Client: The target is a bacterial Pleckstrin homology domain-containing protein from Bacillales.

Target sequence: MKQIAVQPYYKIEREITGREQKYLTDEREMVLYEDRLITHRREFPLCDIFDMSYRKLGAGEGLFYLHTSKGVFSYTIRKDPTRFIRAFKENGPKRQQTGTYRY

Starting nanobody: EVQLLESGGGEVQPGGSLRLSCAASGFTVSSYMMSWYRQAPGKQREWVSTIDTSGGTHYAESVKGRFTISRDNAKNTLYLQMSSLRAEDTAVYYCARLEAIPDSDATYIPTVWGQGTLVTVKP

Consultant: All structures and outcomes here are computed, so each verdict rests on a model's assessment of the interface rather than on an assay.

Client: Numbering sequentially along each chain, the first step changes the binder's threonine 107 to valine, in CDR3. What happens?

Consultant: The substitution is predicted to be beneficial, and the variant becomes the parent sequence. Both side chains rest against target Phe73, but valine has a methyl in place of the hydroxyl, which probably suits an aromatic neighbor better. Binder Asp105 also gains a salt bridge to target Lys11.

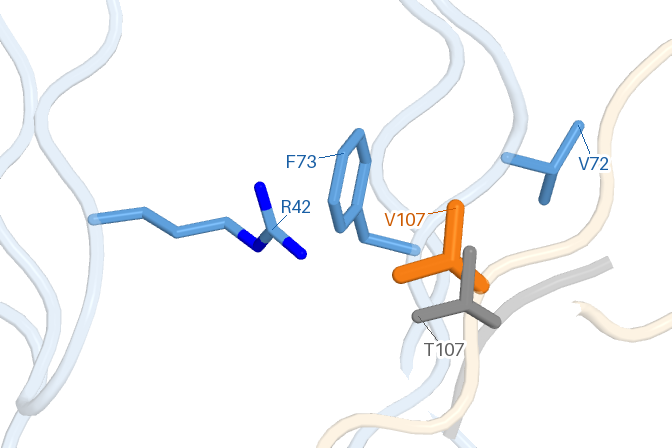
Threonine 107 to valine, with the old side chain gray, the new one orange and target Arg42, Val72 and Phe73 blue. Each close-up shows one of several predicted models, with close polar atoms joined by dashes; the discussion ignores those that don't recur across predictions.

Client: What about serine 54 to aspartate with glycine 56 to aspartate, in CDR2?

Consultant: That pair ranks far lower. Both original residues only graze target Arg55. Acids might seem a good match for an arginine, but the variant cannot be placed reliably on the target, so no contacts explain the loss.

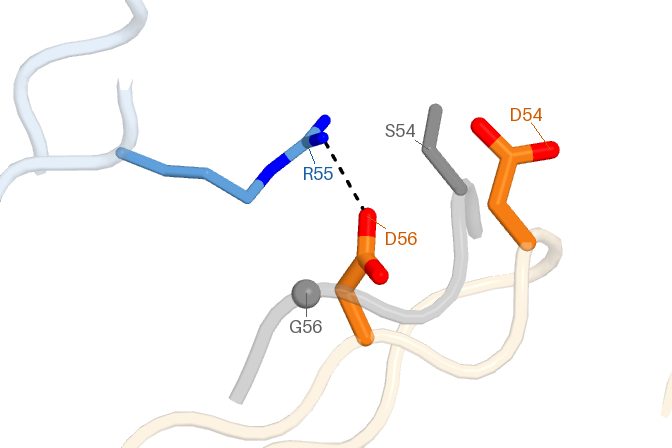
Serine 54 to aspartate and glycine 56 to aspartate, beside target Arg55.

Client: And tyrosine 108 to threonine, in CDR3?

Consultant: It is strongly disfavored by the calculation. Tyr108 forms a backbone hydrogen bond with target Val72 and lies against Ser74, while the variant has no dependable binding mode. A small, branched side chain may support this stretch of backbone less well.

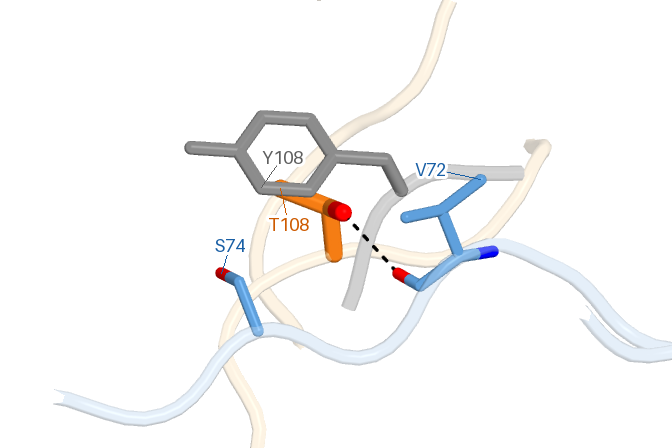
Tyrosine 108 to threonine, with target Val72 and Ser74.

Client: How does glycine 56 to arginine fare with aspartate 105 to serine?

Consultant: This is expected to be a much weaker binder, and its placement is uncertain. In the parent sequence, CDR3's Asp105 forms salt bridges with target Lys11, Arg28 and Arg41. Serine gives up that charge, while the new arginine could repel target Arg55. Either may be responsible.

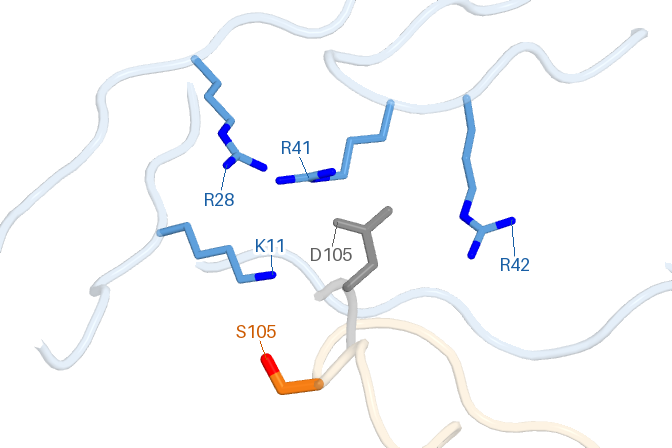
Aspartate 105 to serine, laid onto the parent's pose, with target Lys11, Arg28, Arg41 and Arg42.

Client: What of aspartate 105 to glutamate with alanine 106 to proline?

Consultant: The variant ranks far higher and becomes the parent sequence. Of the aspartate's salt bridges, Glu105 keeps only the one to target Arg28. However, it hydrogen-bonds to target Tyr9, Thr39 and the backbone of His40 and Arg41, bonds through its own backbone to Arg42, and nestles against Tyr9, Arg41 and Tyr75. Its extra length seems to reach a polar pocket.

Pro106 preserves alanine's backbone bond to target Ser74 and may stiffen the loop. Binder Asp103 also gains a salt bridge to target Arg41, and Val107 meets target Gly71. The two substitutions' contributions cannot be separated.

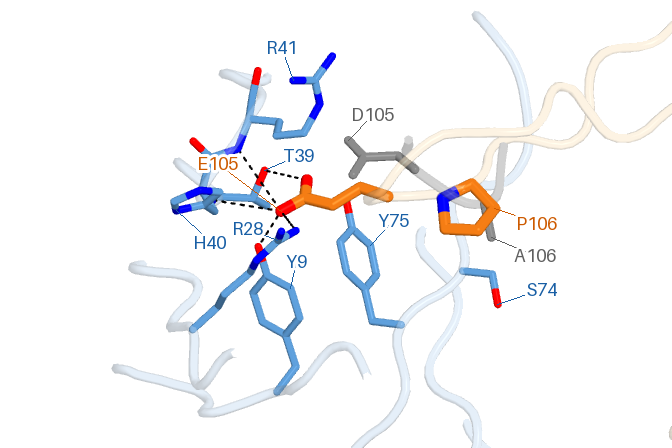
Aspartate 105 to glutamate and alanine 106 to proline, among target Tyr9, Arg28, Thr39, His40, Arg41, Ser74 and Tyr75.

Client: Next comes serine 54 to alanine with serine 104 to tyrosine.

Consultant: Together they are predicted to be deleterious. Alanine loses the hydrogen bond that Ser54 now makes to target Arg55. In CDR3, Ser104 hydrogen-bonds to target Arg28 and Arg41, whereas tyrosine leans on Arg41 and bonds through its backbone to Lys11. Binder Asp103 also loses its bridge to target Arg41, so the bulky ring may disturb the polar network.

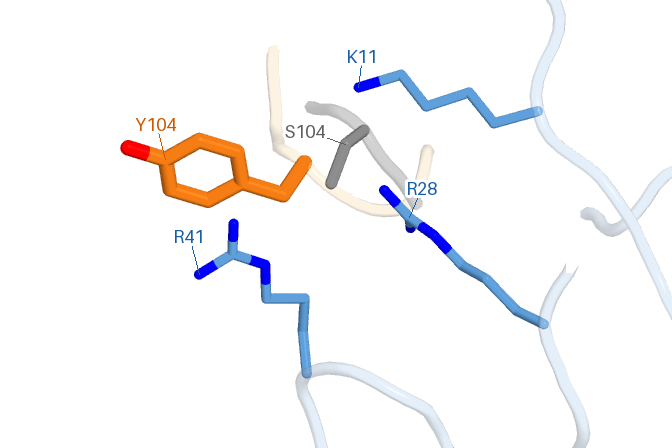
Serine 104 to tyrosine, with target Lys11, Arg28 and Arg41.

Client: And aspartate 52 to tryptophan with glutamate 105 to methionine?

Consultant: That variant is far inferior by the score, and no trustworthy complex emerges. CDR2's Asp52 forms a salt bridge with target Arg55 and a hydrogen bond with Tyr65, while binder Glu105 fills the polar pocket. Hydrophobic replacements presumably satisfy neither site, though their effects are not isolated.

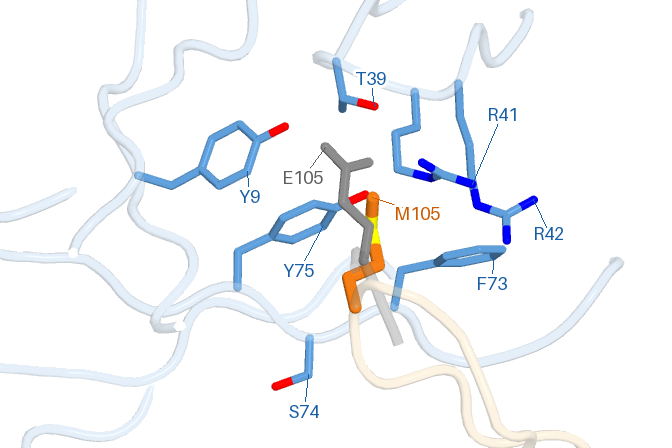
Glutamate 105 to methionine, near target Tyr9, Thr39, Arg41, Arg42 and Tyr75.

Client: What does serine 54 to glycine do alone?

Consultant: It is predicted to be neutral, so the parent sequence keeps serine. Glycine loses the hydrogen bond to target Arg55, suggesting that this bond contributes little.

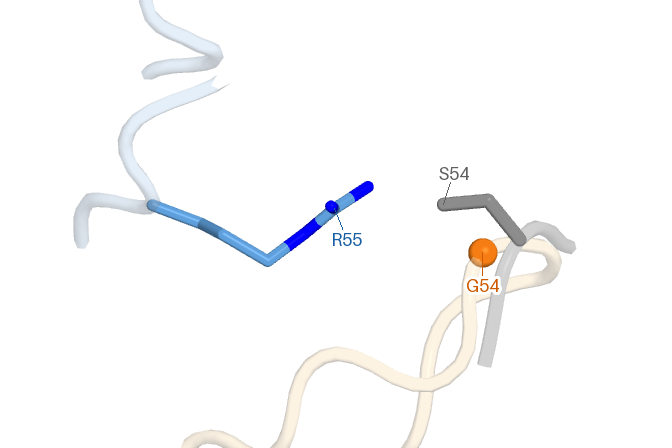
Serine 54 to glycine, beside target Arg55.

Client: How about histidine 58 to asparagine with tyrosine 108 to phenylalanine?

Consultant: The calculation strongly disfavors them. In CDR2, Asn58 retains histidine's hydrogen bond to target Ser53 but trades contact with Tyr65 for His67. Phe108 keeps the backbone bond to target Val72 and lies against Val72 and Ser74. Binder Glu46 loses target Phe50, and binder Asp103 its bridge to target Arg41. These modest shifts do not show which substitution is costly.

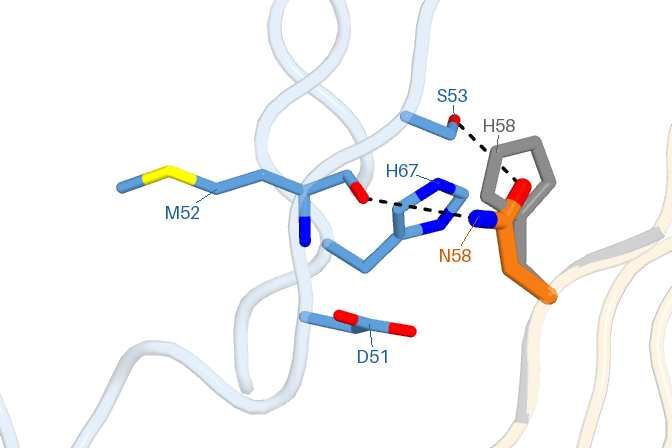
Histidine 58 to asparagine, with the old binder laid onto the new pose, near target Asp51, Met52, Ser53 and His67.

Client: And aspartate 103 to glutamate with isoleucine 109 to asparagine, both in CDR3?

Consultant: This step ranks much lower. Glu103 keeps the salt bridge to target Arg42 but loses the one to Arg41 and the backbone bond to Lys11. Binder Glu105 also loses its bond to target His40. Position 109 only skims target Lys70 and Gly71 either way. The longer acid may fit poorly, or isoleucine may help shape the loop.

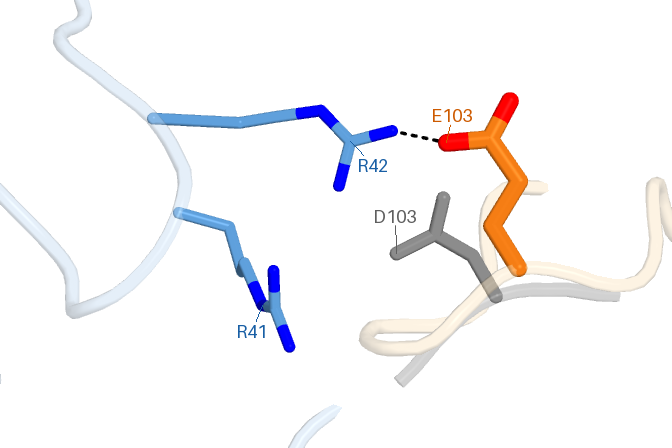
Aspartate 103 to glutamate, with target Arg41 and Arg42.

Client: What follows from aspartate 52 to serine with valine 107 to isoleucine?

Consultant: A much weaker binder is expected. Ile107 adds target Lys70 to valine's contacts with Gly71 and Phe73, but Ser52 lets go of target Arg55 and Tyr65. Binder Glu46, Trp47 and His58 lose interactions too. The missing carboxylate is a plausible cause, although isoleucine may contribute.

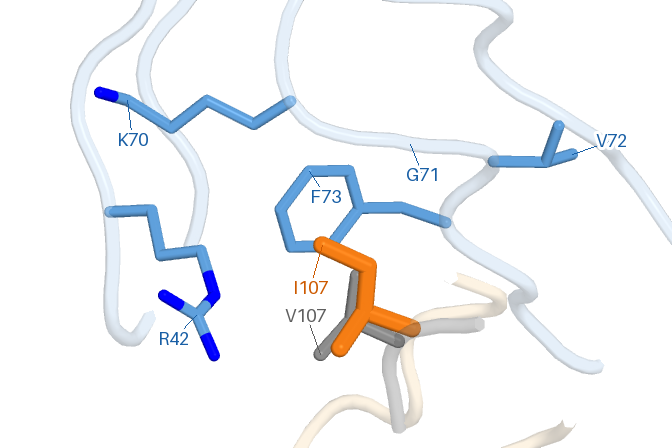
Valine 107 to isoleucine, near target Lys70, Gly71 and Phe73.

Client: And serine 54 to glycine with alanine 100 to leucine?

Consultant: The pair is favored by the calculation, and both enter the parent sequence. Glycine again gives up the bond to target Arg55, while binder His58 gains contact with target Tyr54. Since glycine alone is neutral, Leu100 appears to matter, by itself or in combination. Neither alanine nor leucine at this CDR3 position steadily touches the target, so the effect may be indirect.

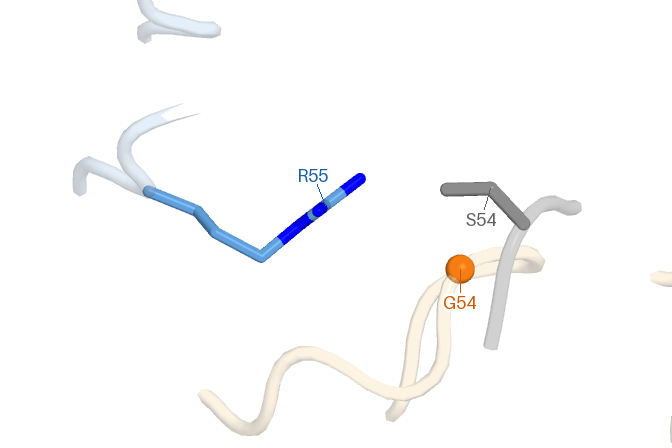
Serine 54 to glycine, shown with target Arg55.

Client: What about glutamate 105 to methionine with tyrosine 108 to leucine?

Consultant: They are predicted to be severely deleterious, leaving no reliable binding mode. Methionine cannot reproduce glutamate's salt bridge to target Arg28 or its hydrogen-bond network, and leucine may alter the backbone pairing with target Val72.

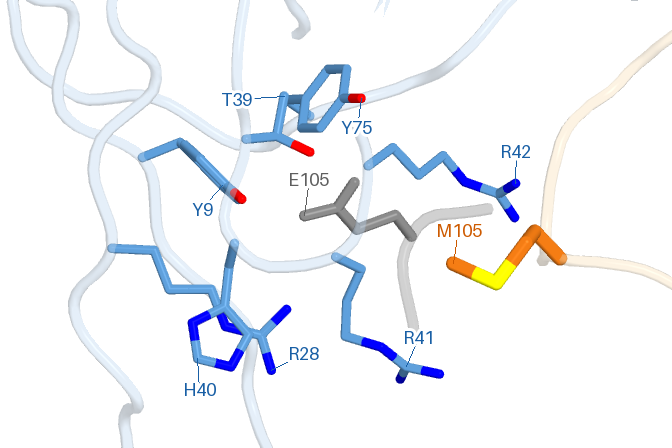
Glutamate 105 to methionine, laid onto the parent's pose, among target Tyr9, Arg28, Thr39, His40, Arg41 and Tyr75.

Client: How does serine 104 to glutamate do with tyrosine 108 to aspartate?

Consultant: It ranks far below the parent sequence, and the binder sits differently. Where Ser104 bonds to target Arg28 and Arg41, Glu104 enters the pocket otherwise held by binder Glu105. Asp108 loses the bond to target Val72 and finds no lasting partner. The loop seems to slip out of register, so filling the pocket is apparently not enough.

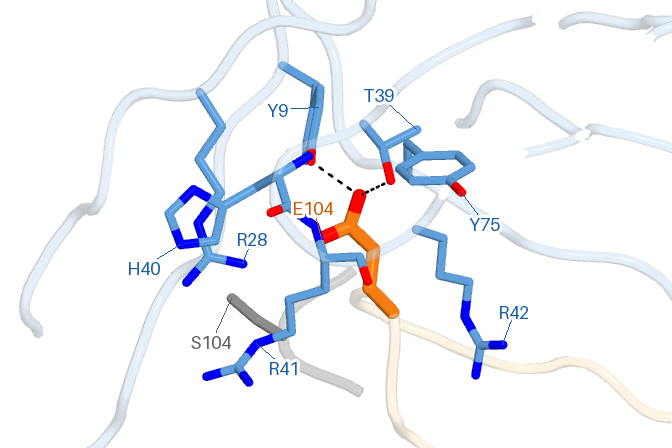
Serine 104 to glutamate, with the old binder laid onto the new pose, among target Tyr9, Arg28, Thr39, Arg41 and Tyr75.

Client: And threonine 50 to valine with glycine 54 to isoleucine, in CDR2?

Consultant: By the score, this is greatly inferior. Position 50 only brushes target His67 in both forms. Ile54 now rests on target Arg55 and bonds to it through the backbone. Contacts appear with the target's tail, but binder framework residues Glu46 and Glu61 lose interactions with target Phe50, Asp51 and Lys89, perhaps because the binder tilts.

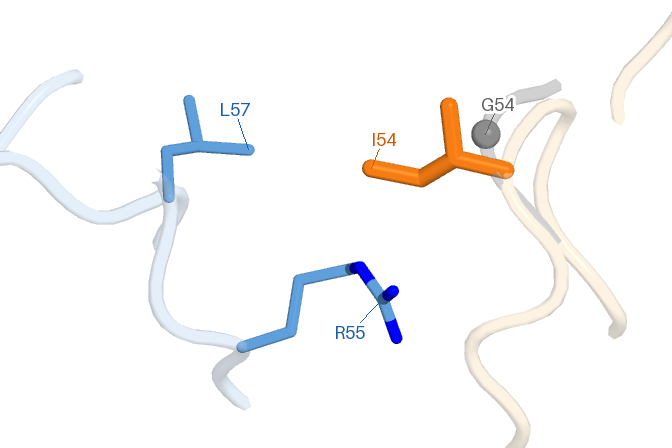
Glycine 54 to isoleucine, with target Arg55 and Leu57.

Client: What does histidine 58 to glutamine do?

Consultant: This single substitution is heavily disfavored. Glutamine still touches target Ser53 and Tyr65 but loses the hydrogen bond to Ser53 and the contact with Tyr54. Histidine's compact ring probably supplies a geometry that the flexible amide lacks.

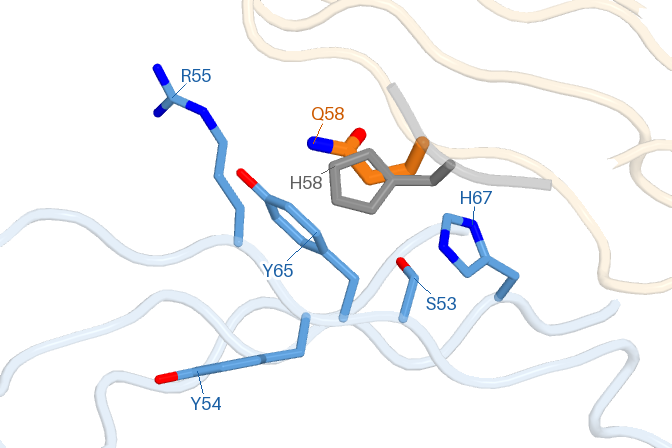
Histidine 58 to glutamine, near target Ser53, Tyr54 and Tyr65.

Client: And histidine 58 to tyrosine?

Consultant: It ranks lower, though the drop is smaller than with glutamine. Tyrosine lies against target Ser53, Tyr65 and His67, but also loses the Ser53 bond and the Tyr54 contact. Binder Glu46 and Glu61 shed contacts as well. An aromatic ring may replace part of what histidine offers.

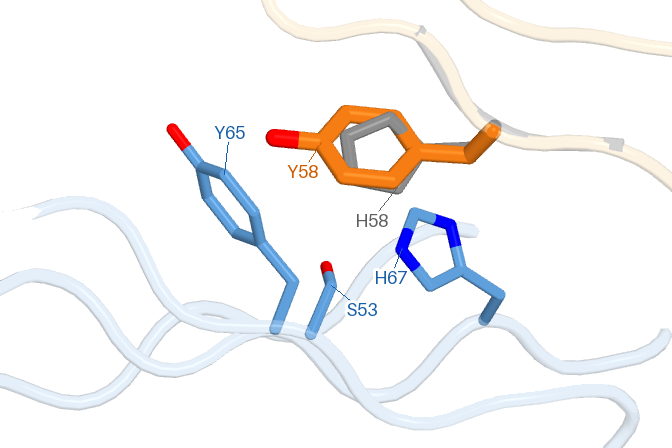
Histidine 58 to tyrosine, with the old binder laid onto the new pose, beside target Ser53, Tyr65 and His67.

Client: What of aspartate 52 to arginine with serine 104 to glutamine?

Consultant: This variant is expected to be a far weaker binder. Arg52 puts a positive charge beside target Arg55 in place of a salt bridge and loses the hydrogen bond to Tyr65. Gln104 still bonds to target Arg28 and touches Lys11, but no longer bonds to Arg41. Repulsion likely contributes, though it is not isolated.

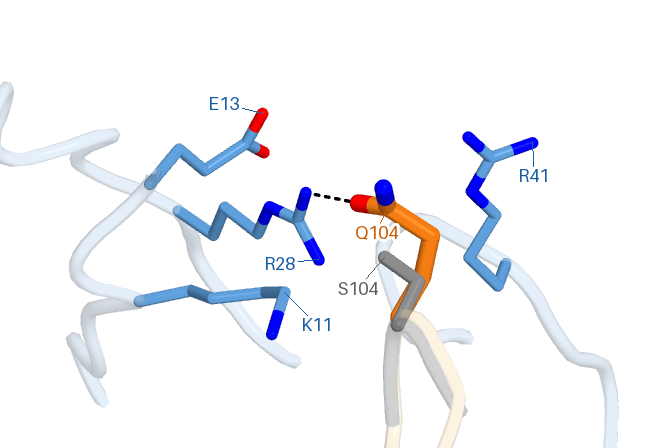
Serine 104 to glutamine, with target Lys11, Glu13, Arg28 and Arg41.

Client: Which sequence ranks highest overall?

Consultant: The one carrying Gly54, Leu100, Glu105, Pro106 and Val107. It ranks far above the start, and its interface is predicted with confidence.

Final sequence: EVQLLESGGGEVQPGGSLRLSCAASGFTVSSYMMSWYRQAPGKQREWVSTIDTGGGTHYAESVKGRFTISRDNAKNTLYLQMSSLRAEDTAVYYCARLELIPDSEPVYIPTVWGQGTLVTVKP

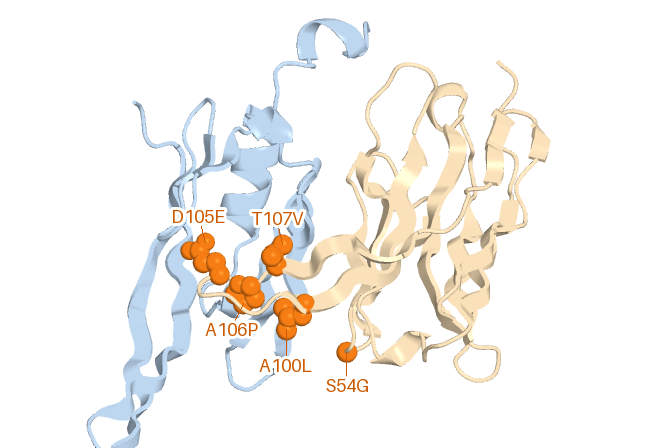
The whole final complex, with the target pale blue, the binder pale orange and side chains that differ from the start as orange spheres.

Client: So what does this target want from a binder?

Consultant: In CDR3, the predictions favor glutamate at 105, reaching the pocket around target Tyr9, Arg28, Thr39 and Arg41, with short, polar Asp103 and Ser104 beside the target's arginines. Binder Pro106 and Tyr108 pair their backbones with target Ser74 and Val72, while hydrophobic Val107 covers target Phe73. Leucine at 100 appears to help indirectly.

In CDR2, they favor aspartate at 52 opposite target Arg55, histidine at 58 against target Ser53, and glycine or serine at 54. Binder Met33, Glu46, Trp47, Glu61 and Leu98 add contacts but are not varied here.

The clearest things to avoid are replacing His58 and putting threonine at 108. Paired substitutions also argue, less directly, against removing the acids at 52 and 105, enlarging 54 or 104, and placing a charge at 56.